The target is a DUF718 domain protein from the Pezizomycotina fungi, possibly a single domain of a longer chain. Its site is a patch of helices and loops, where aromatic and other nonpolar side chains lie among charged ones.

The target sequence is: MMSPDTEPKPKAARRIAQIVKLKPEFLEKYKEVHAAVWPEVLQQIKACNIEDYSIYHDPSSSVLFATFKYVGFDFEGDMERMRENPRVREWWAMTDGFQESLVPGAKDSESGNPPWWKELEEVFYLA

The binder is a nanobody, which starts as: QVQLVESGGGLVRTGGSLRLSCAASGSTSNIIAMKWYRQAPGLQREWIATIFRDGQAVYASSVEGRFTGSRENEETVYLYLNNLEPEDTAVYYCEVWTRTGLDDYWGQGTQVTVSS

Structure prediction before any mutation:
Amino acid sequence: MMSPDTEPKPKAARRIAQIVKLKPEFLEKYKEVHAAVWPEVLQQIKACNIEDYSIYHDPSSSVLFATFKYVGFDFEGDMERMRENPRVREWWAMTDGFQESLVPGAKDSESGNPPWWKELEEVFYLA
Amino acid sequence: QVQLVESGGGLVRTGGSLRLSCAASGSTSNIIAMKWYRQAPGLQREWIATIFRDGQAVYASSVEGRFTGSRENEETVYLYLNNLEPEDTAVYYCEVWTRTGLDDYWGQGTQVTVSS
Repeated sequence: MMSPDTEPKPKAARRIAQIVKLKPEFLEKYKEVHAAVWPEVLQQIKACNIEDYSIYHDPSSSVLFATFKYVGFDFEGDMERMRENPRVREWWAMTDGFQESLVPGAKDSESGNPPWWKELEEVFYLA
Repeated sequence: QVQLVESGGGLVRTGGSLRLSCAASGSTSNIIAMKWYRQAPGLQREWIATIFRDGQAVYASSVEGRFTGSRENEETVYLYLNNLEPEDTAVYYCEVWTRTGLDDYWGQGTQVTVSS
């Protein structure tokens, strides 16, 4: 008899989609800085079990659309580890200045309550 | 490899002003931005400003409105420190942000001392 307690728990997979407004005067700067994201920030993102991270821009609405896959077991804990990294907080402080949150009451990415990026509902998925 | 030299520190009274300079040399063509930090005794190093190649700048909230960054040329930036307070006493350092990441070089820095 095999039980769930005798096998490693598979990584949870959670797909996240989020939006924020980009201030239009910062479009070229936004692209420039994301072509050279600091290794410390990239390393923390990977260490926090985030994969397949993409950011898209719609010029007509000025919306940035981010998607990623979370493959860890403790999402809130991993997001707290992200927030504890001073290089990540510095990165966020800069990029918050390029953006306008779509979440009422949001102050910045560091506080995160309410969140700076607005999470979207997944309405279809095909693997 | 990029080398950095900070200068312009000194002793000033509360309310005074200084101009700091950061000069880069070496392989500077990949520089995206030059960044200012400070470290007071017993405290962690604090980011205070980033000056991009095009002259745009962003500031930490602790110094916004009092400090102004400017780019003199592709290798040199200034940080103008105005309305200085004793809490601004620190060693000031610069760092470069290049297309391959942040340079981990931290020079000797330049000391700013604000007397009351």

Residues are numbered sequentially along each chain, with no antibody numbering scheme. All structures and binding effects here are computed predictions, and none has been measured. Each trial changes the working design, meaning the best binder so far.

If we introduce Phe52Val/Glu95Gln, should we expect the binder to improve? Phe52, in CDR2, rests against the target's Lys29, Val33 and Phe98, while Glu95, in CDR3, forms a salt bridge with the target's Arg87. No, expect a decline. The variant has no reliable binding pose. Valine offers less surface and glutamine has no charge, so either could be responsible.

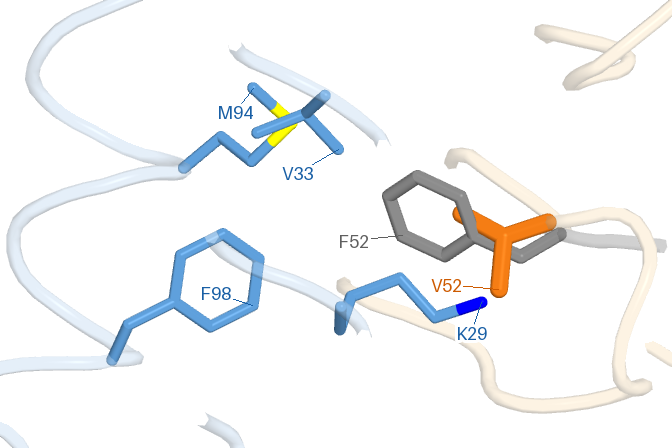
Phe52Val overlaid on the earlier pose near target Lys29, Val33, Met94 and Phe98, with the old side chain gray, the new one orange and target residues blue. In every panel, a dashed line is a polar contact in that particular model; only those that persist from model to model count as bonds in the text.

Should Trp97Phe be considered a downgrade? This CDR3 tryptophan lies against the target's Val33, Trp38, Trp91 and Met94 and hydrogen-bonds to the backbone of its Ala36. No, it is a predicted upgrade, and it joins the working design. Phenylalanine gives up the hydrogen bond but touches all five residues, so a smaller ring may fit this nonpolar patch more comfortably. Elsewhere, binder Arg99 gains a salt bridge to target Glu32, while binder Glu95 and Leu102 lose contact with target Arg87.

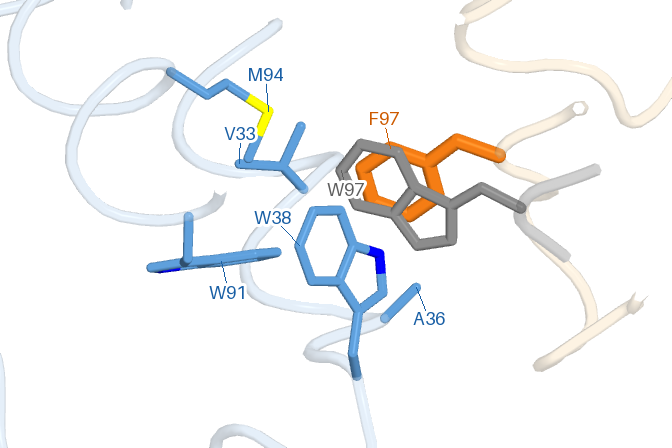
Trp97Phe among target Val33, Ala36, Trp38, Trp91 and Met94.

Is Lys35His/Leu102Glu going to bind worse? Lys35, in CDR1, pairs with the target's Glu90 but sits near its positively charged Arg87. Leu102, in CDR3, touches target Trp38 and Pro39. No, it is predicted to bind far better, and both replacements are kept. His35 lies against Trp38, Glu102 touches Pro39, and the binder's framework Arg45 now pairs with Glu90, though it too is near Arg87. A mostly neutral histidine may relieve repulsion, but this trial alone cannot divide the credit.

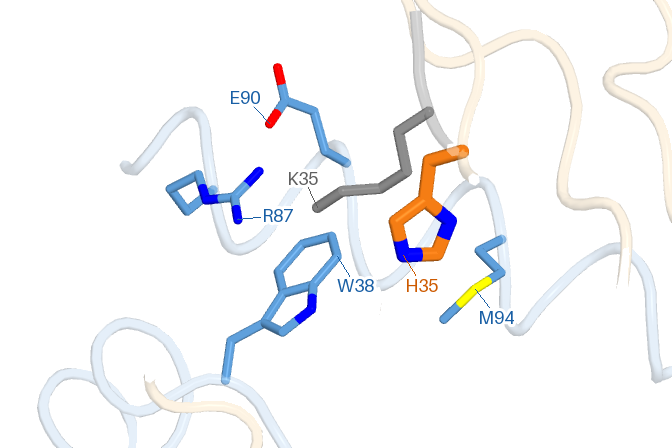
Lys35His beside target Trp38, Arg87, Glu90 and Met94.

Can the reversal His35Lys be regarded as beneficial? It removes the ring resting on the target's Trp38 and leaves binder Glu102 in place. No, it is predicted to be strongly detrimental. Lysine still touches Trp38 and regains target Glu90, but it again approaches target Arg87, and binder Arg45 loses its bridge. This isolates His35 as important, and suggests that a salt bridge can be a poor bargain when it brings like charges together.

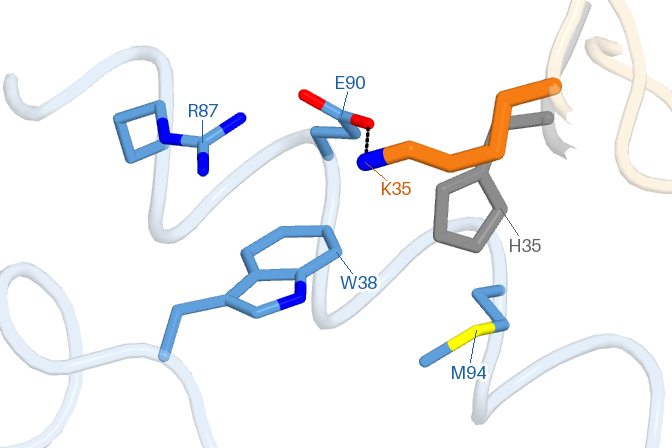
His35Lys beside target Trp38, Arg87, Glu90 and Met94.

Is Asp54Pro/Phe97Tyr an upgrade over the working design? Asp54, in CDR2, forms a salt bridge with the target's Lys29, and Phe97 contacts target Val33, Ala36, Trp38 and Trp91. No, it's a large predicted downgrade, with no dependable pose. Proline removes the charge and constrains the loop, while tyrosine adds a hydroxyl, and their effects cannot be separated here.

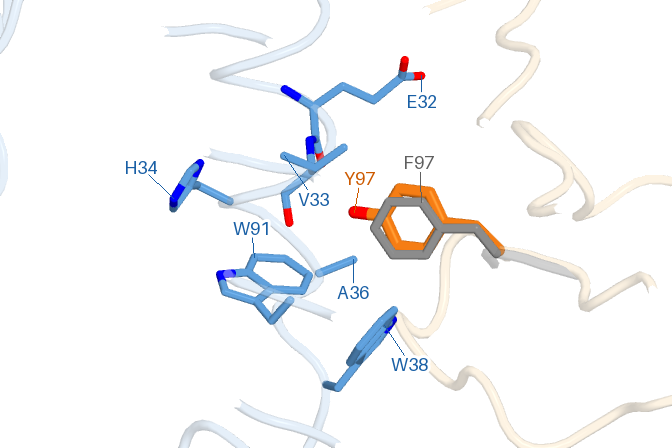
Phe97Tyr overlaid on the earlier pose near target Val33, Ala36, Trp38 and Trp91.

Should we expect an improvement from Phe52Trp/Phe97Ile? The first ring sits against the target's Lys29, Val33 and Phe98, and the second reaches from its Val33 to Trp38 and Trp91. No, expect a steep decline. The variant cannot be placed with confidence. Tryptophan may be too bulky, or branched isoleucine may be a poor substitute for a flat ring.

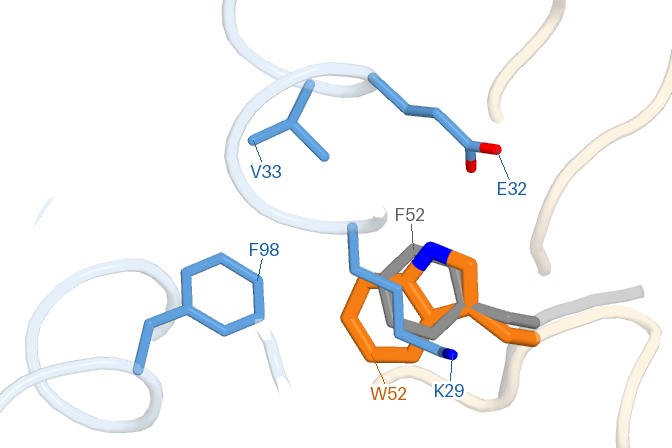
Phe52Trp beside target Lys29, Glu32, Val33 and Phe98.

Would Asp54Ala/Ala57Phe count as a downgrade? Both positions are in CDR2, where Asp54 pairs with the target's Lys29 and Ala57 only grazes its Phe26. Yes, a large predicted downgrade, and the pose becomes uncertain. Alanine cannot form the salt bridge, and the added ring could also disturb the loop.

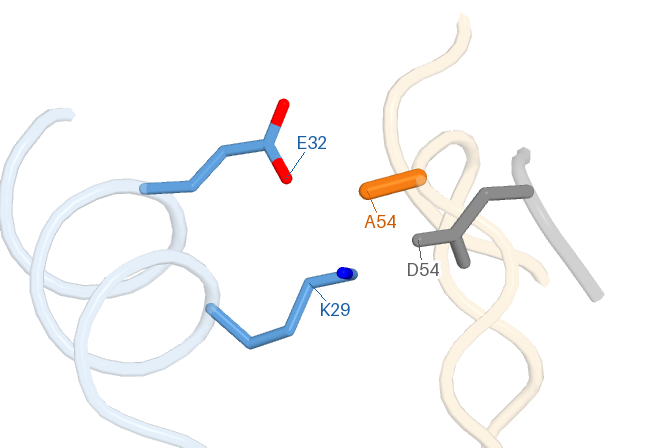
Asp54Ala overlaid on the earlier pose near target Lys29 and Glu32.

Is Thr50Arg going to bind worse? This small CDR2 threonine rests on the target's Met94. Yes, the prediction is far worse, with no convincing pose. Since this replacement comes alone, the loss belongs to it. A long, charged side chain probably has too little room and too little access to water against the methionine.

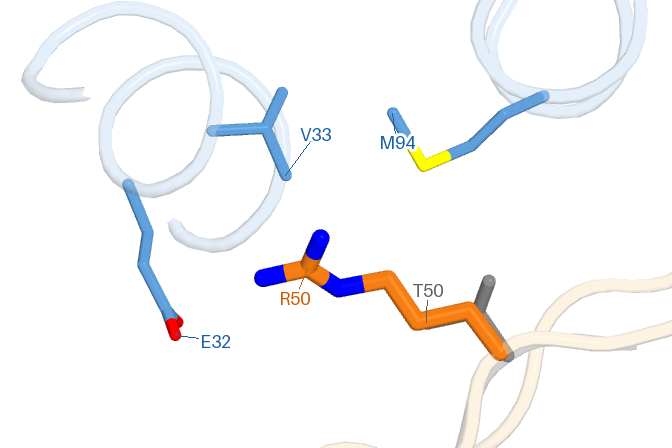
Thr50Arg beside target Glu32, Val33 and Met94.

Can Gln56Arg/Arg99Gln be regarded as beneficial? Gln56, in CDR2, touches the target's Phe26 and hydrogen-bonds to its Lys29 and the backbone of its Glu25. Arg99, in CDR3, now merely brushes target Ala35 and Ala36. No, the pair is predicted to be highly detrimental, leaving no settled pose. Arginine at 56 would put a positive charge beside Lys29, a plausible cause, although the change at 99 may contribute.

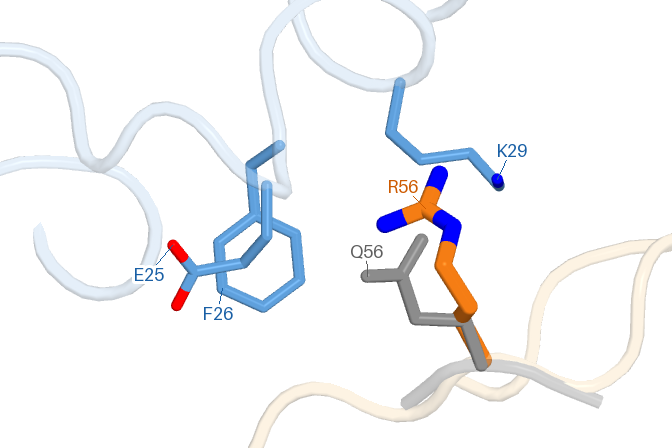
Gln56Arg overlaid on the earlier pose near target Glu25, Phe26 and Lys29.

Is Glu95Asp an upgrade? In the current working design, Glu95 once again forms a salt bridge with the target's Arg87. No, it's a predicted downgrade. Aspartate makes no lasting contact with the target. It has the same charge but is one carbon shorter, so reach appears to matter here.

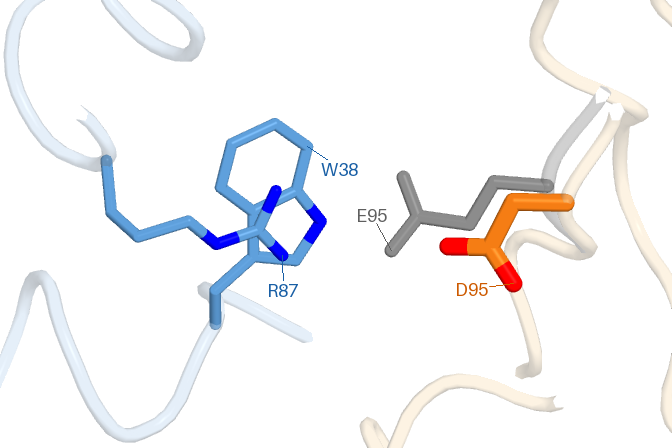
Glu95Asp near target Trp38 and Arg87.

If we introduce Phe52Ile/Asp104Ser, should we expect the binder to improve? Phe52 covers the target's Lys29, Val33 and Phe98, while Asp104, in CDR3, sits near the similarly charged target Glu40. No, expect a sharp decline, without a trustworthy pose. Any relief from removing that repulsion may be outweighed by losing the ring, though neither replacement is tested alone.

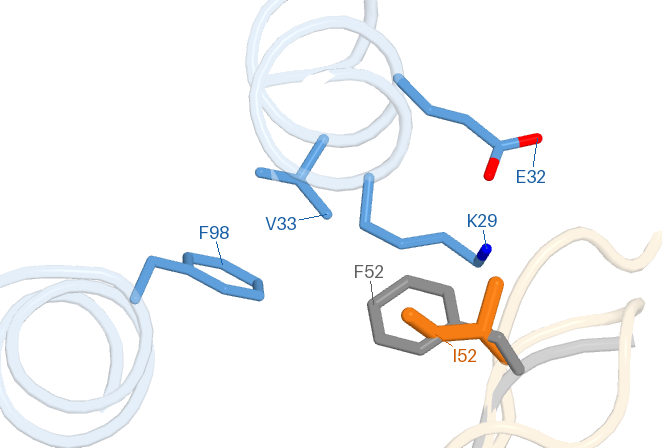
Phe52Ile overlaid on the earlier pose near target Lys29, Glu32, Val33 and Phe98.

Should Phe52Leu/Gly101Leu be considered a downgrade? Phe52 has the same three partners, and Gly101, in CDR3, skims the target's loop from Ala36 to Pro39. Yes, a large one is predicted, and no clear pose emerges. Leucine may not fill the space of the ring, and a side chain at 101 could crowd the target's loop or restrict CDR3.

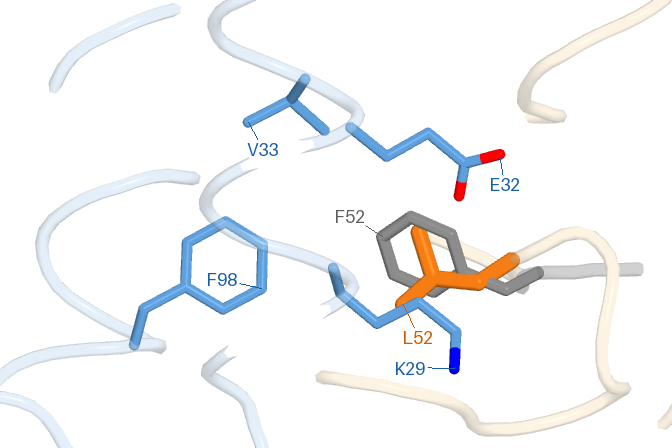
Phe52Leu overlaid on the earlier pose near target Lys29, Glu32, Val33 and Phe98.

Is Ile32Val/Phe52Leu going to bind worse? Ile32, in CDR1, leans on the target's Glu32, along the same helix where Phe52 meets target Lys29 and Val33. Yes, it is expected to bind much worse, and its placement is unreliable. Leucine at 52 has now accompanied a loss with two different partners, which points toward the missing ring without clearing Val32.

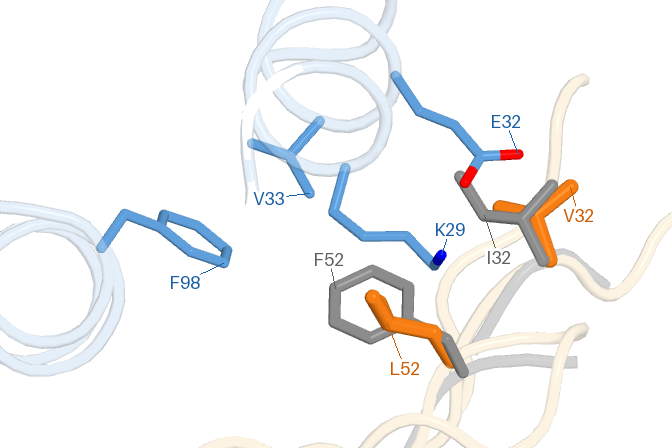
Ile32Val/Phe52Leu overlaid on the earlier pose near target Lys29, Glu32, Val33 and Phe98.

Can Val58Thr/Gly101Met be regarded as beneficial? Val58, in CDR2, nestles against the target's Phe26, Gly97 and Phe98, while Gly101 lies lightly along the loop holding target Trp38. No, it is predicted to be very detrimental, with no firm pose. Threonine is shaped like valine but brings a hydroxyl into nonpolar surroundings, and methionine adds bulk where there was none. Either could do harm.

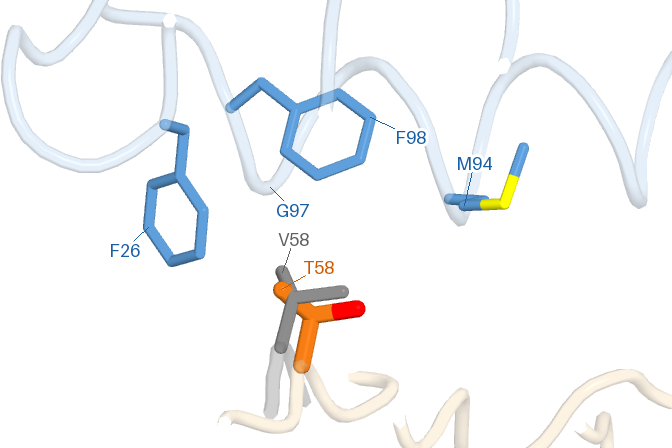
Val58Thr beside target Phe26, Met94, Gly97 and Phe98.

Is Ala57Leu/Gly101Phe an upgrade over the working design? Both small residues make only glancing contact, Ala57 with the target's Phe26 and Gly101 with its Ala36 to Pro39 stretch. No, it's a large predicted downgrade, and the binder finds no well-defined position. Light contact evidently need not mean spare room, and one or both positions may have to stay small.

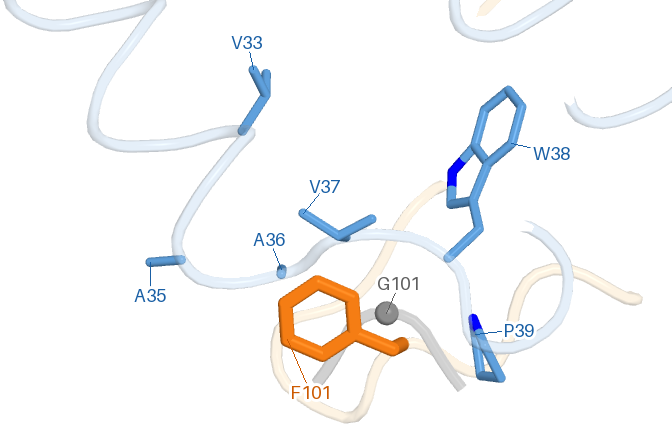
Gly101Phe overlaid on the earlier pose near target Ala36, Val37, Trp38 and Pro39.

Should we expect an improvement from Phe97Leu/Gly101Met? Phe97 meets the target's Val33, Ala36, Trp38 and Trp91, and Gly101 just reaches the same target loop. No, expect a large decline. Leu97 keeps Val33 and Ala36 but loses both tryptophans, and Met101 makes no stable contact. Binder Gln56 also loses its hydrogen bond to the backbone of target Glu25. The missing aromatic contacts are a likely cost, but losing the glycine may matter too.

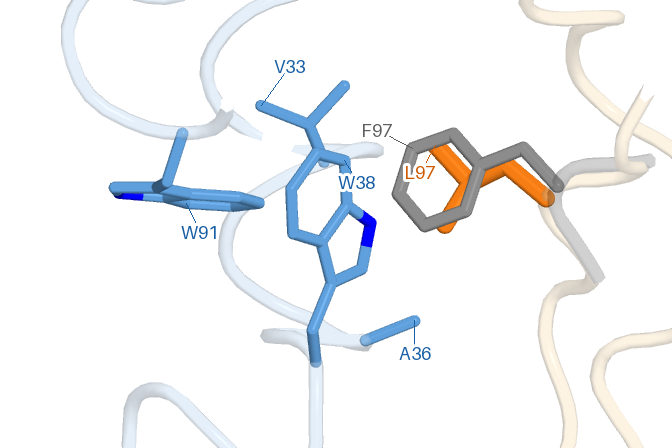
Phe97Leu among target Val33, Ala36, Trp38 and Trp91.

Should Phe97Tyr/Thr98Leu be considered a downgrade? Phe97 holds the same contacts, including both target tryptophans, and its CDR3 neighbor Thr98 hardly reaches the target's Ala36. No, it is a predicted upgrade, and both replacements are kept. Tyr97 rests only on target Trp38, and Leu98 has no consistent target contact, so the contacts do not explain the gain. Tyrosine's earlier loss may have come from its partner Pro54, or it may need Leu98 beside it.

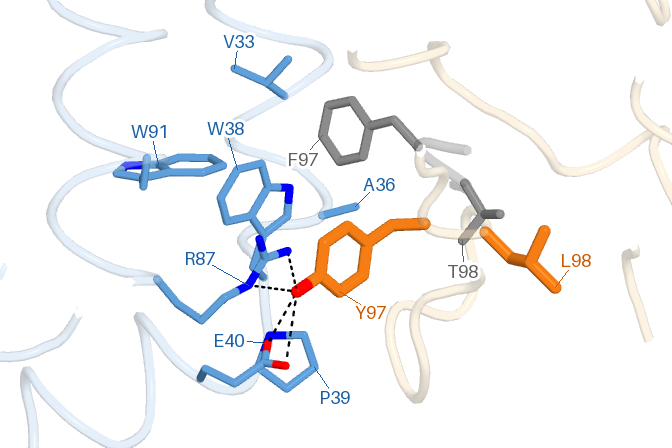
Phe97Tyr/Thr98Leu near target Val33, Ala36, Trp38, Pro39 and Trp91.

That variant is the best overall. It carries Lys35His/Trp97Tyr/Thr98Leu/Leu102Glu relative to the start and is predicted to bind far better, with a confidently modelled interface.

Its sequence is: QVQLVESGGGLVRTGGSLRLSCAASGSTSNIIAMHWYRQAPGLQREWIATIFRDGQAVYASSVEGRFTGSRENEETVYLYLNNLEPEDTAVYYCEVYLRTGEDDYWGQGTQVTVSS

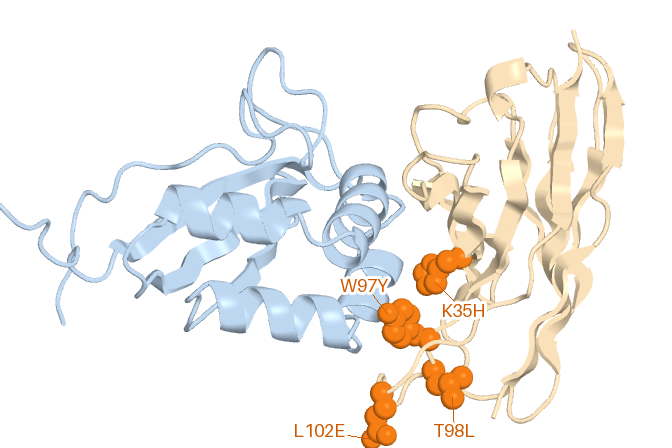
The final complex, with the target pale blue, the binder pale orange and the side chains that differ from the start shown as orange spheres.

For this target, the predictions favor rings against its Trp38: histidine at binder position 35, and phenylalanine or tyrosine at 97, the latter alongside Leu98. They also favor keeping the binder's Phe52 against target Lys29, Val33 and Phe98, its Val58 against target Phe26 and Phe98, and its compact Thr50 and framework Trp47 on target Met94. Around this core, binder Asp54 and Gln56 meet target Lys29, binder Arg45 pairs with target Glu90, and a full-length glutamate at 95 reaches target Arg87.

The clearest things to avoid in the binder are lysine at 35, arginine at 50 and aspartate at 95, each predicted to hurt on its own. Paired replacements also argue, less directly, against changing Phe52 or Asp54, putting an aliphatic side chain at 97, or adding bulk at Ala57 and Gly101.